Substitutions in a minibinder designed against the enamine deaminase RidA

Target, RidA from Pseudomonadota: MPKTVLNPDSVFDSRQYGFSQAAIVTGQRRLLLSGQVGVDASERTVGPGLQAQTEAALDNIERVLAAADARLEQVVMLRIYICEAARDEQDVIADALRRRFPTDPPPSSWIIVSGLSLPEWLIEIEAEAIFD

Starting binder, 84 residues: SDRAEAERAARLLRRFYDEYGAFGPDDELEIEAEKESDGVFEARGVAIEVRSSGKRVTLEWNATIRVEGDEVVALSQQPIKRSR

The site consisted mainly of target loops, including Asp40, the Arg44 to Gly49 stretch, Glu89 and Glu120, beside helical residues Asp91, Val92 and Asp95. The binder met it with its first helix and three strands. All structures and binding outcomes below were computed, not measured. Each variant was compared with its parent, the best design up to that point.

The substitution p.Trp61Met was predicted to bind far worse than the starting design. Trp61, in the binder's third strand, had rested against target Pro48, and with methionine no reliable complex was modelled. A flexible chain probably could not replace the broad ring as a surface for proline.

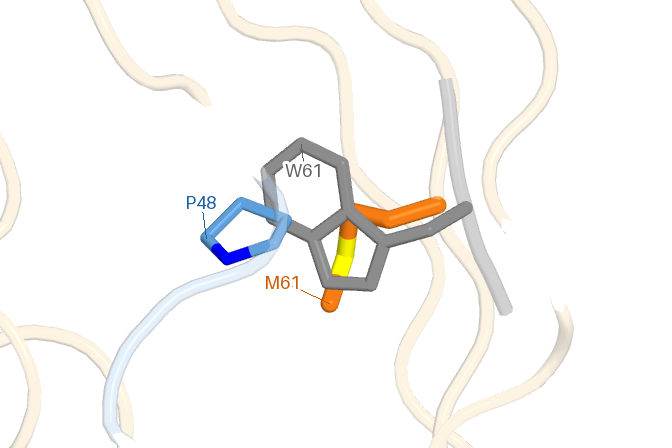
The p.Trp61Met site with target Pro48, showing the old side chain in gray, the new in orange and the target in blue. Each close-up shows one of several predicted models, with close polar atoms joined by dashes; only those that persist from model to model count as bonds in the text.

The variant p.Phe16Val/p.Arg51Asn/p.Val72Asp came out behind in the prediction. On the binder's helix, Phe16 had covered target Arg44, Thr45 and Val46, whereas valine made no lasting contact. In the second strand, Asn51 only grazed the target, forfeiting arginine's salt bridges to Glu89 and Asp91. The fourth strand's backbone hydrogen bond from position 72 to target Arg44 also disappeared. Any of these losses could have contributed.

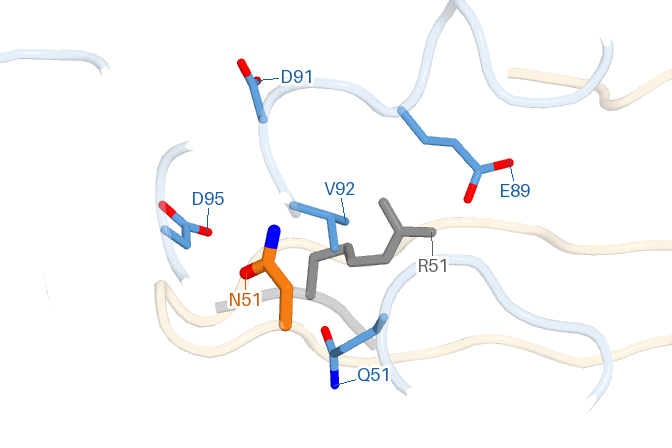
The p.Arg51Asn substitution with target Gln51, Glu89, Asp91, Val92 and Asp95.

By the model, p.Tyr17Arg/p.Glu49Asp/p.Gln77Asn was far less likely to bind, and it had no dependable pose. The parent's helical Tyr17 had lain across target Val46, Gly47 and Pro48, its Glu49 had sat near the like-charged target Glu89, and its fourth-strand Gln77 had hydrogen-bonded to Thr45 and Glu120. Lost aromatic packing or shorter reach at position 77 were plausible but inseparable causes.

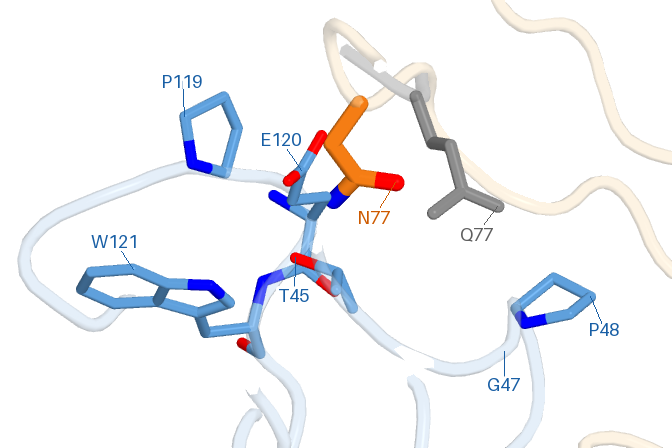
The p.Gln77Asn substitution laid onto the parent's pose, with target residues including Thr45, Pro48 and Glu120.

The combination p.Tyr17Trp/p.Tyr20Met/p.Ser76Ala was far inferior by the score and could not be placed confidently on the target. Tryptophan may have been too bulky for Tyr17's position, and methionine could not reproduce the hydrogen bond from helical Tyr20 to target Asp40. Binder Ser76 had only skimmed Glu120.

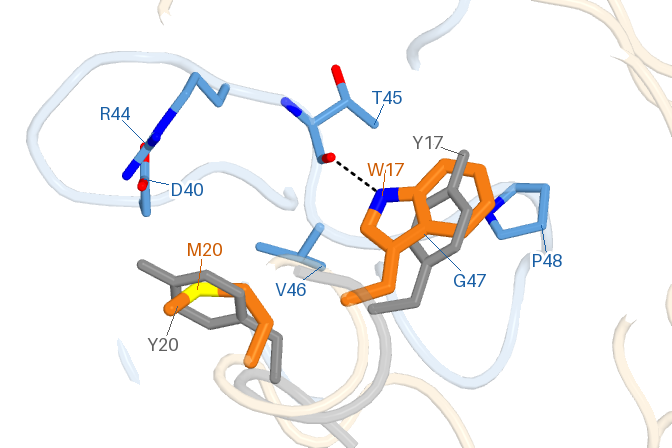
The p.Tyr17Trp/p.Tyr20Met substitutions with target Asp40 and Arg44 through Pro48.

The substitution p.Arg82Met was predicted to stabilize the complex and gave the new parent. Arg82, late in the fourth strand, had lacked a stable partner, while methionine packed against target Ala86 and Leu122, suggesting that this patch suited a nonpolar chain. Binder Lys55 and Glu71 also gained salt bridges to target Glu89 and Arg44, respectively, although Gln77 lost its bond to the Thr45 backbone.

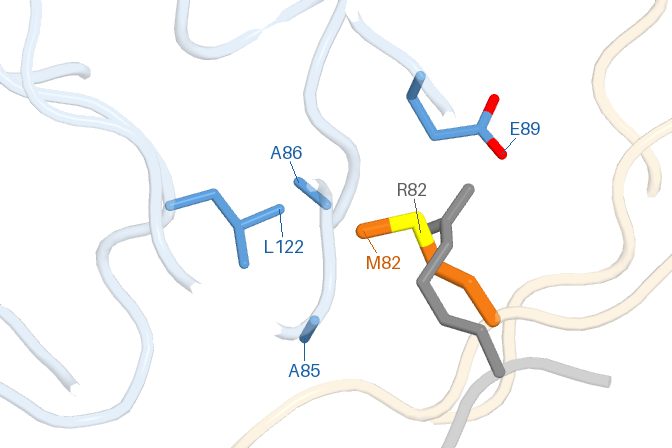
The p.Arg82Met substitution with target Ala85, Ala86, Glu89 and Leu122.

With p.Arg51Glu, predicted binding was far worse, and no credible pose remained. Binder Arg51 had paired with target Glu89 and leaned on Val92. Reversing its charge presumably turned attraction into repulsion at this acidic part of the site.

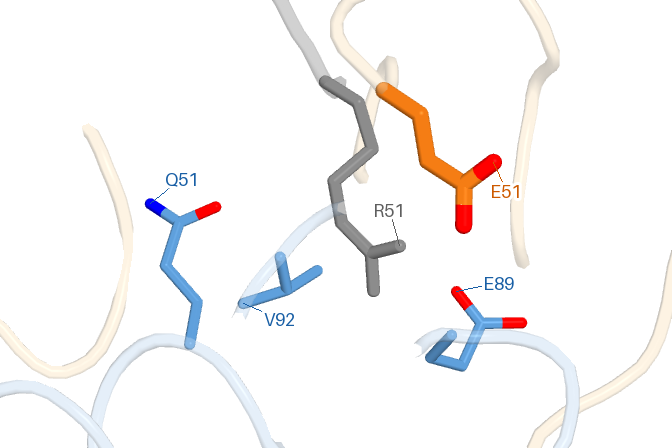
The p.Arg51Glu substitution laid onto the parent's pose, with target Gln51, Glu89 and Val92.

The variant p.Trp61Tyr was inferior by the score. Tyrosine still touched target Pro48, but binder Tyr17 lost contact with Val46, and the Lys55 and Glu71 salt bridges disappeared, despite gains elsewhere. Together with the methionine result, this suggested that a ring helped at position 61 and that the larger indole fitted best.

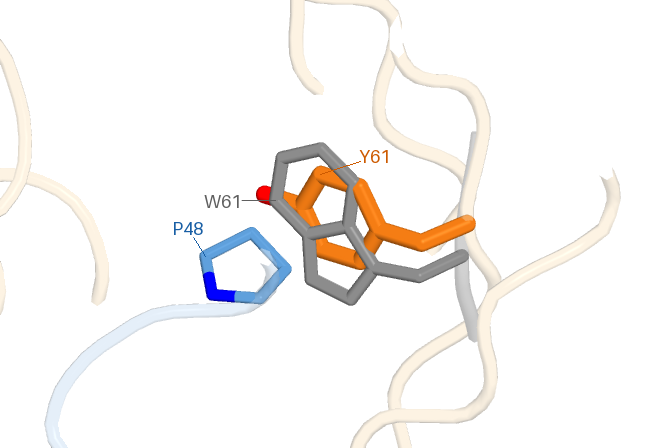
The p.Trp61Tyr substitution beside target Pro48.

The substitution p.Phe16Asp was predicted to destabilize the complex greatly. Aspartate formed a salt bridge with target Arg44 but gave up phenylalanine's packing along Arg44 to Val46. The polar contacts of binder Tyr20, Lys55 and Glu71 with Asp40, Glu89 and Arg44 were also lost. Charge pairing apparently could not compensate for the ring.

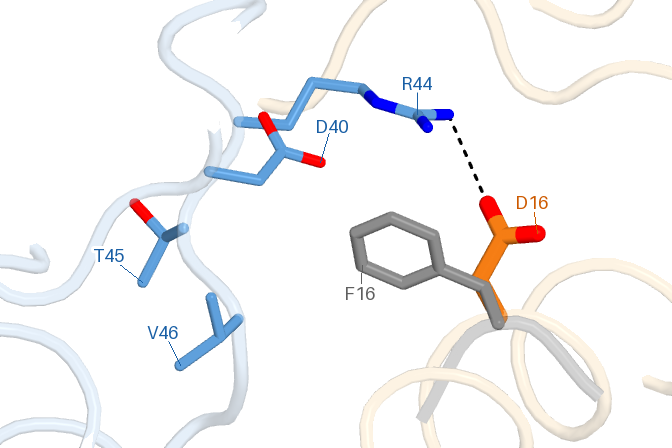
The p.Phe16Asp substitution with target Asp40, Arg44, Thr45 and Val46.

The variant p.Gln77His came out ahead in the prediction and became the parent. Glutamine had by then only packed against target Pro48 and Glu120. Histidine lay against Thr45 and Glu120 and hydrogen-bonded to the latter, including through the backbone. Its polar ring probably served packing and bonding together. Binder Leu59 also reached Pro48, while Glu71 lost its salt bridge.

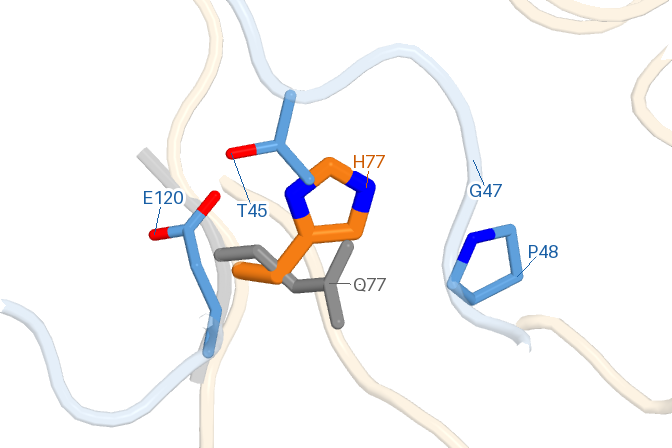
The p.Gln77His substitution with target Thr45, Gly47, Pro48 and Glu120.

The combination p.Leu59Gln/p.Gln78Ser/p.Met82Arg was predicted to bind worse. In the third strand, glutamine only brushed target Pro48, where leucine had packed, and Ser78 lost a marginal contact with Glu120. The restored Arg82 traded packing on Ala86 and Leu122 for a salt bridge with Glu89, which binder Lys55 and Val57 no longer engaged. The result was consistent with the earlier preference for methionine, though it did not isolate it.

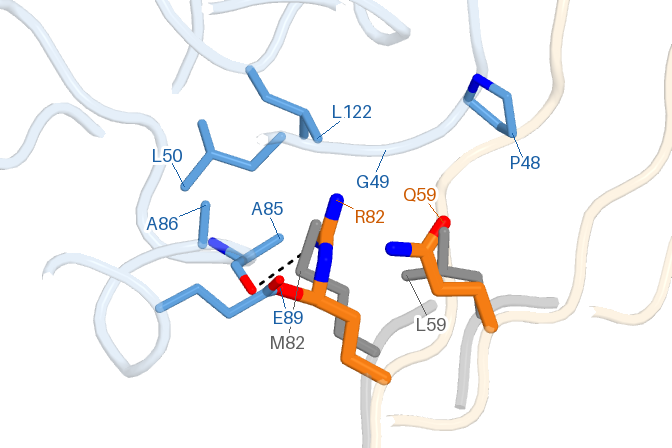
The p.Met82Arg/p.Leu59Gln substitutions with target residues including Pro48, Ala86, Glu89 and Leu122.

The substitution p.Ser76Gln left the prediction essentially unchanged and was not retained. Both side chains at this fourth-strand position made only glancing contact with target Glu120, so the added length seemed to offer nothing.

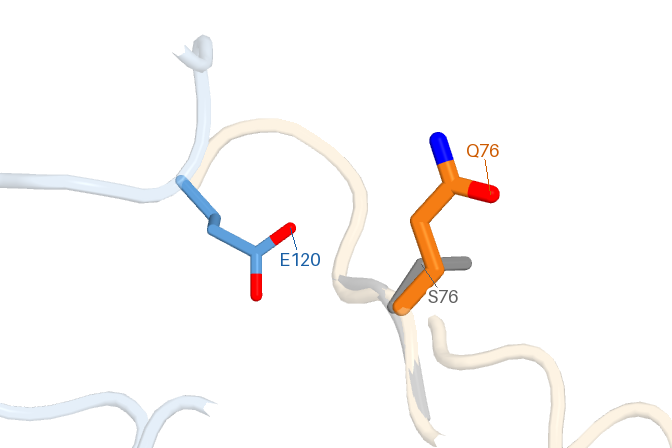
The p.Ser76Gln substitution beside target Glu120.

The variant p.Tyr20Arg/p.Leu75Ile/p.Pro79Val was superior by the score and was carried forward. Arg20 replaced tyrosine's hydrogen bond to target Asp40 with a salt bridge and kept the packing on Val46, although it approached the like-charged Arg44. In the fourth strand, Ile75 packed on Arg44, which leucine had scarcely reached, and Val79 contacted Pro48 where proline had contacted Pro119. Binder Arg51 and Glu71 regained salt bridges to Asp91 and Arg44, while Phe16 and Ile80 lost some packing. No single substitution could be credited.

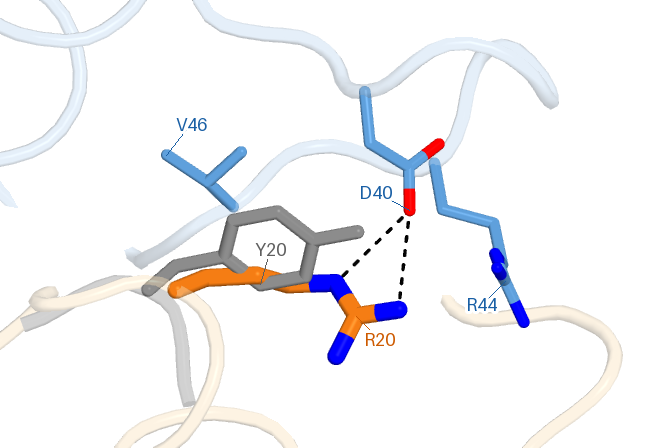
The p.Tyr20Arg substitution with target Asp40, Arg44 and Val46.

The model rated p.Glu49Leu less likely to bind. Glu49, in the binder's second strand, had only bordered target Gly49 and Gln51, and leucine found no consistent partner. Binder Arg51 lost its bridge to Asp91, and Leu59 its contact with target Gly49. Glutamate may have helped position its neighbors, since its own contacts did not explain the decline.

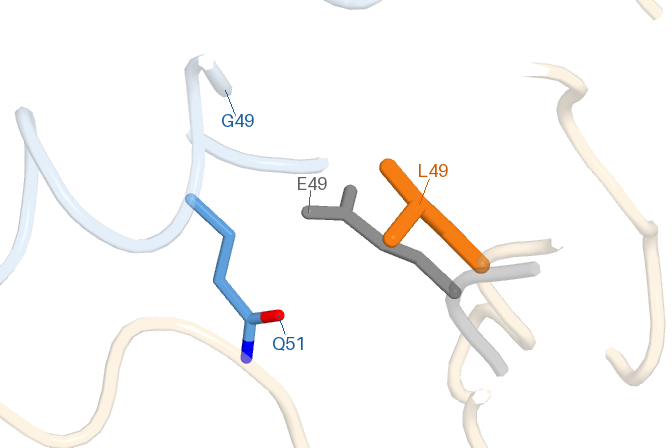
The p.Glu49Leu substitution with target Gly49 and Gln51.

For p.Glu71Asp, predicted binding was about the same, and the parent was kept. The shorter fourth-strand side chain lost the salt bridge to target Arg44, implying that this pair, which had come and gone across variants, contributed little.

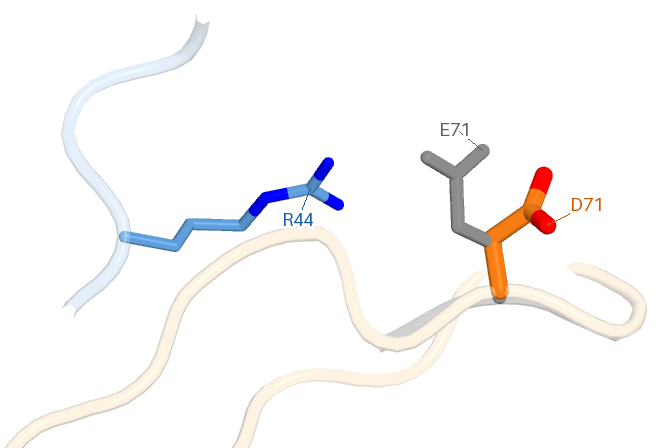
The p.Glu71Asp substitution beside target Arg44.

The variant p.Phe16Leu fell far behind in the prediction. Leucine made only faint contact with target Arg44, where phenylalanine had packed on both Arg44 and Val46, and new packing of binder Arg20 on Asp40 did not offset this. Hydrophobicity alone thus seemed insufficient. The contacts did not explain why the earlier variant containing Val16 had suffered less.

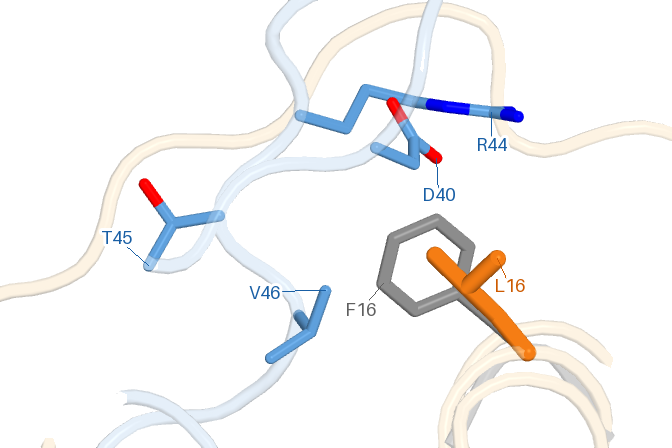
The p.Phe16Leu substitution with target Asp40, Arg44, Thr45 and Val46.

The substitution p.Val73Ile scored about level with the parent and was not adopted. At this fourth-strand position, both residues stayed at the margin of target Arg44, and the extra carbon added no packing.

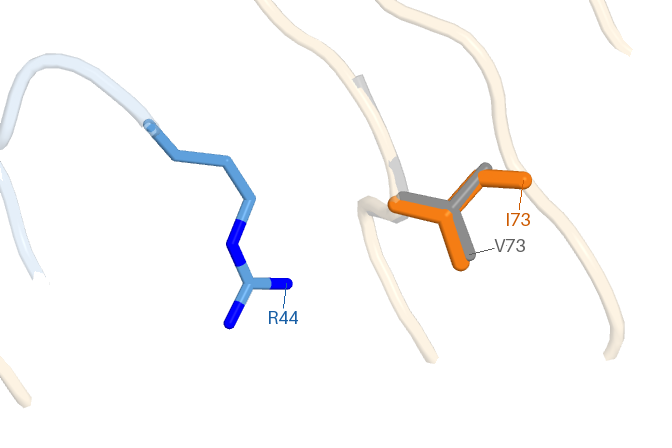
The p.Val73Ile substitution beside target Arg44.

The best design overall carried p.Tyr20Arg/p.Leu75Ile/p.Gln77His/p.Pro79Val/p.Arg82Met. It was predicted to bind far better than the starting design, with a confidently modelled interface.

Final binder: SDRAEAERAARLLRRFYDERGAFGPDDELEIEAEKESDGVFEARGVAIEVRSSGKRVTLEWNATIRVEGDEVVAISHQVIKMSR

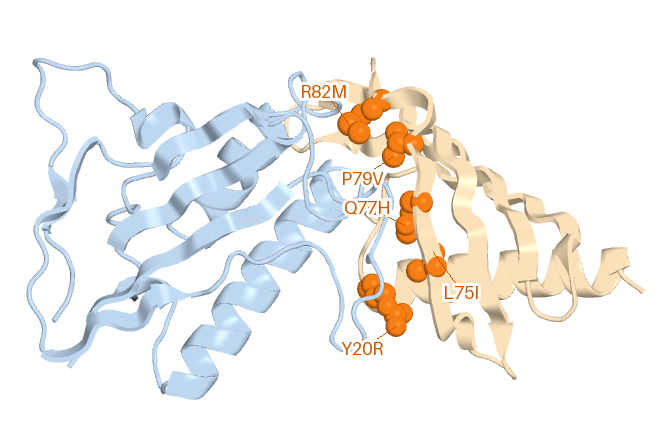
The whole final complex, with the target in pale blue, the binder in pale orange and side chains that differ from the start as orange spheres.

The predictions favored large aromatic side chains against the target's Arg44 to Pro48 loop, most clearly binder Phe16 and Trp61. Tyr17, Phe23, Leu59, Ile75 and Val79 added packing there, though none was tested alone. Across the site, the models favored a positive residue at binder position 51 facing target Glu89 and Asp91, a hydrogen-bonding histidine at 77 facing Glu120, and a nonpolar methionine at 82 near Ala86. Arginine at 20 complemented Asp40, but was favored only in combination. Binder positions 71, 73 and 76 tolerated the modest changes tried. The predictions argued against smaller or nonaromatic residues at 16 and 61, a negative charge at 51, leucine in place of Glu49, and giving up close packing to gain a salt bridge.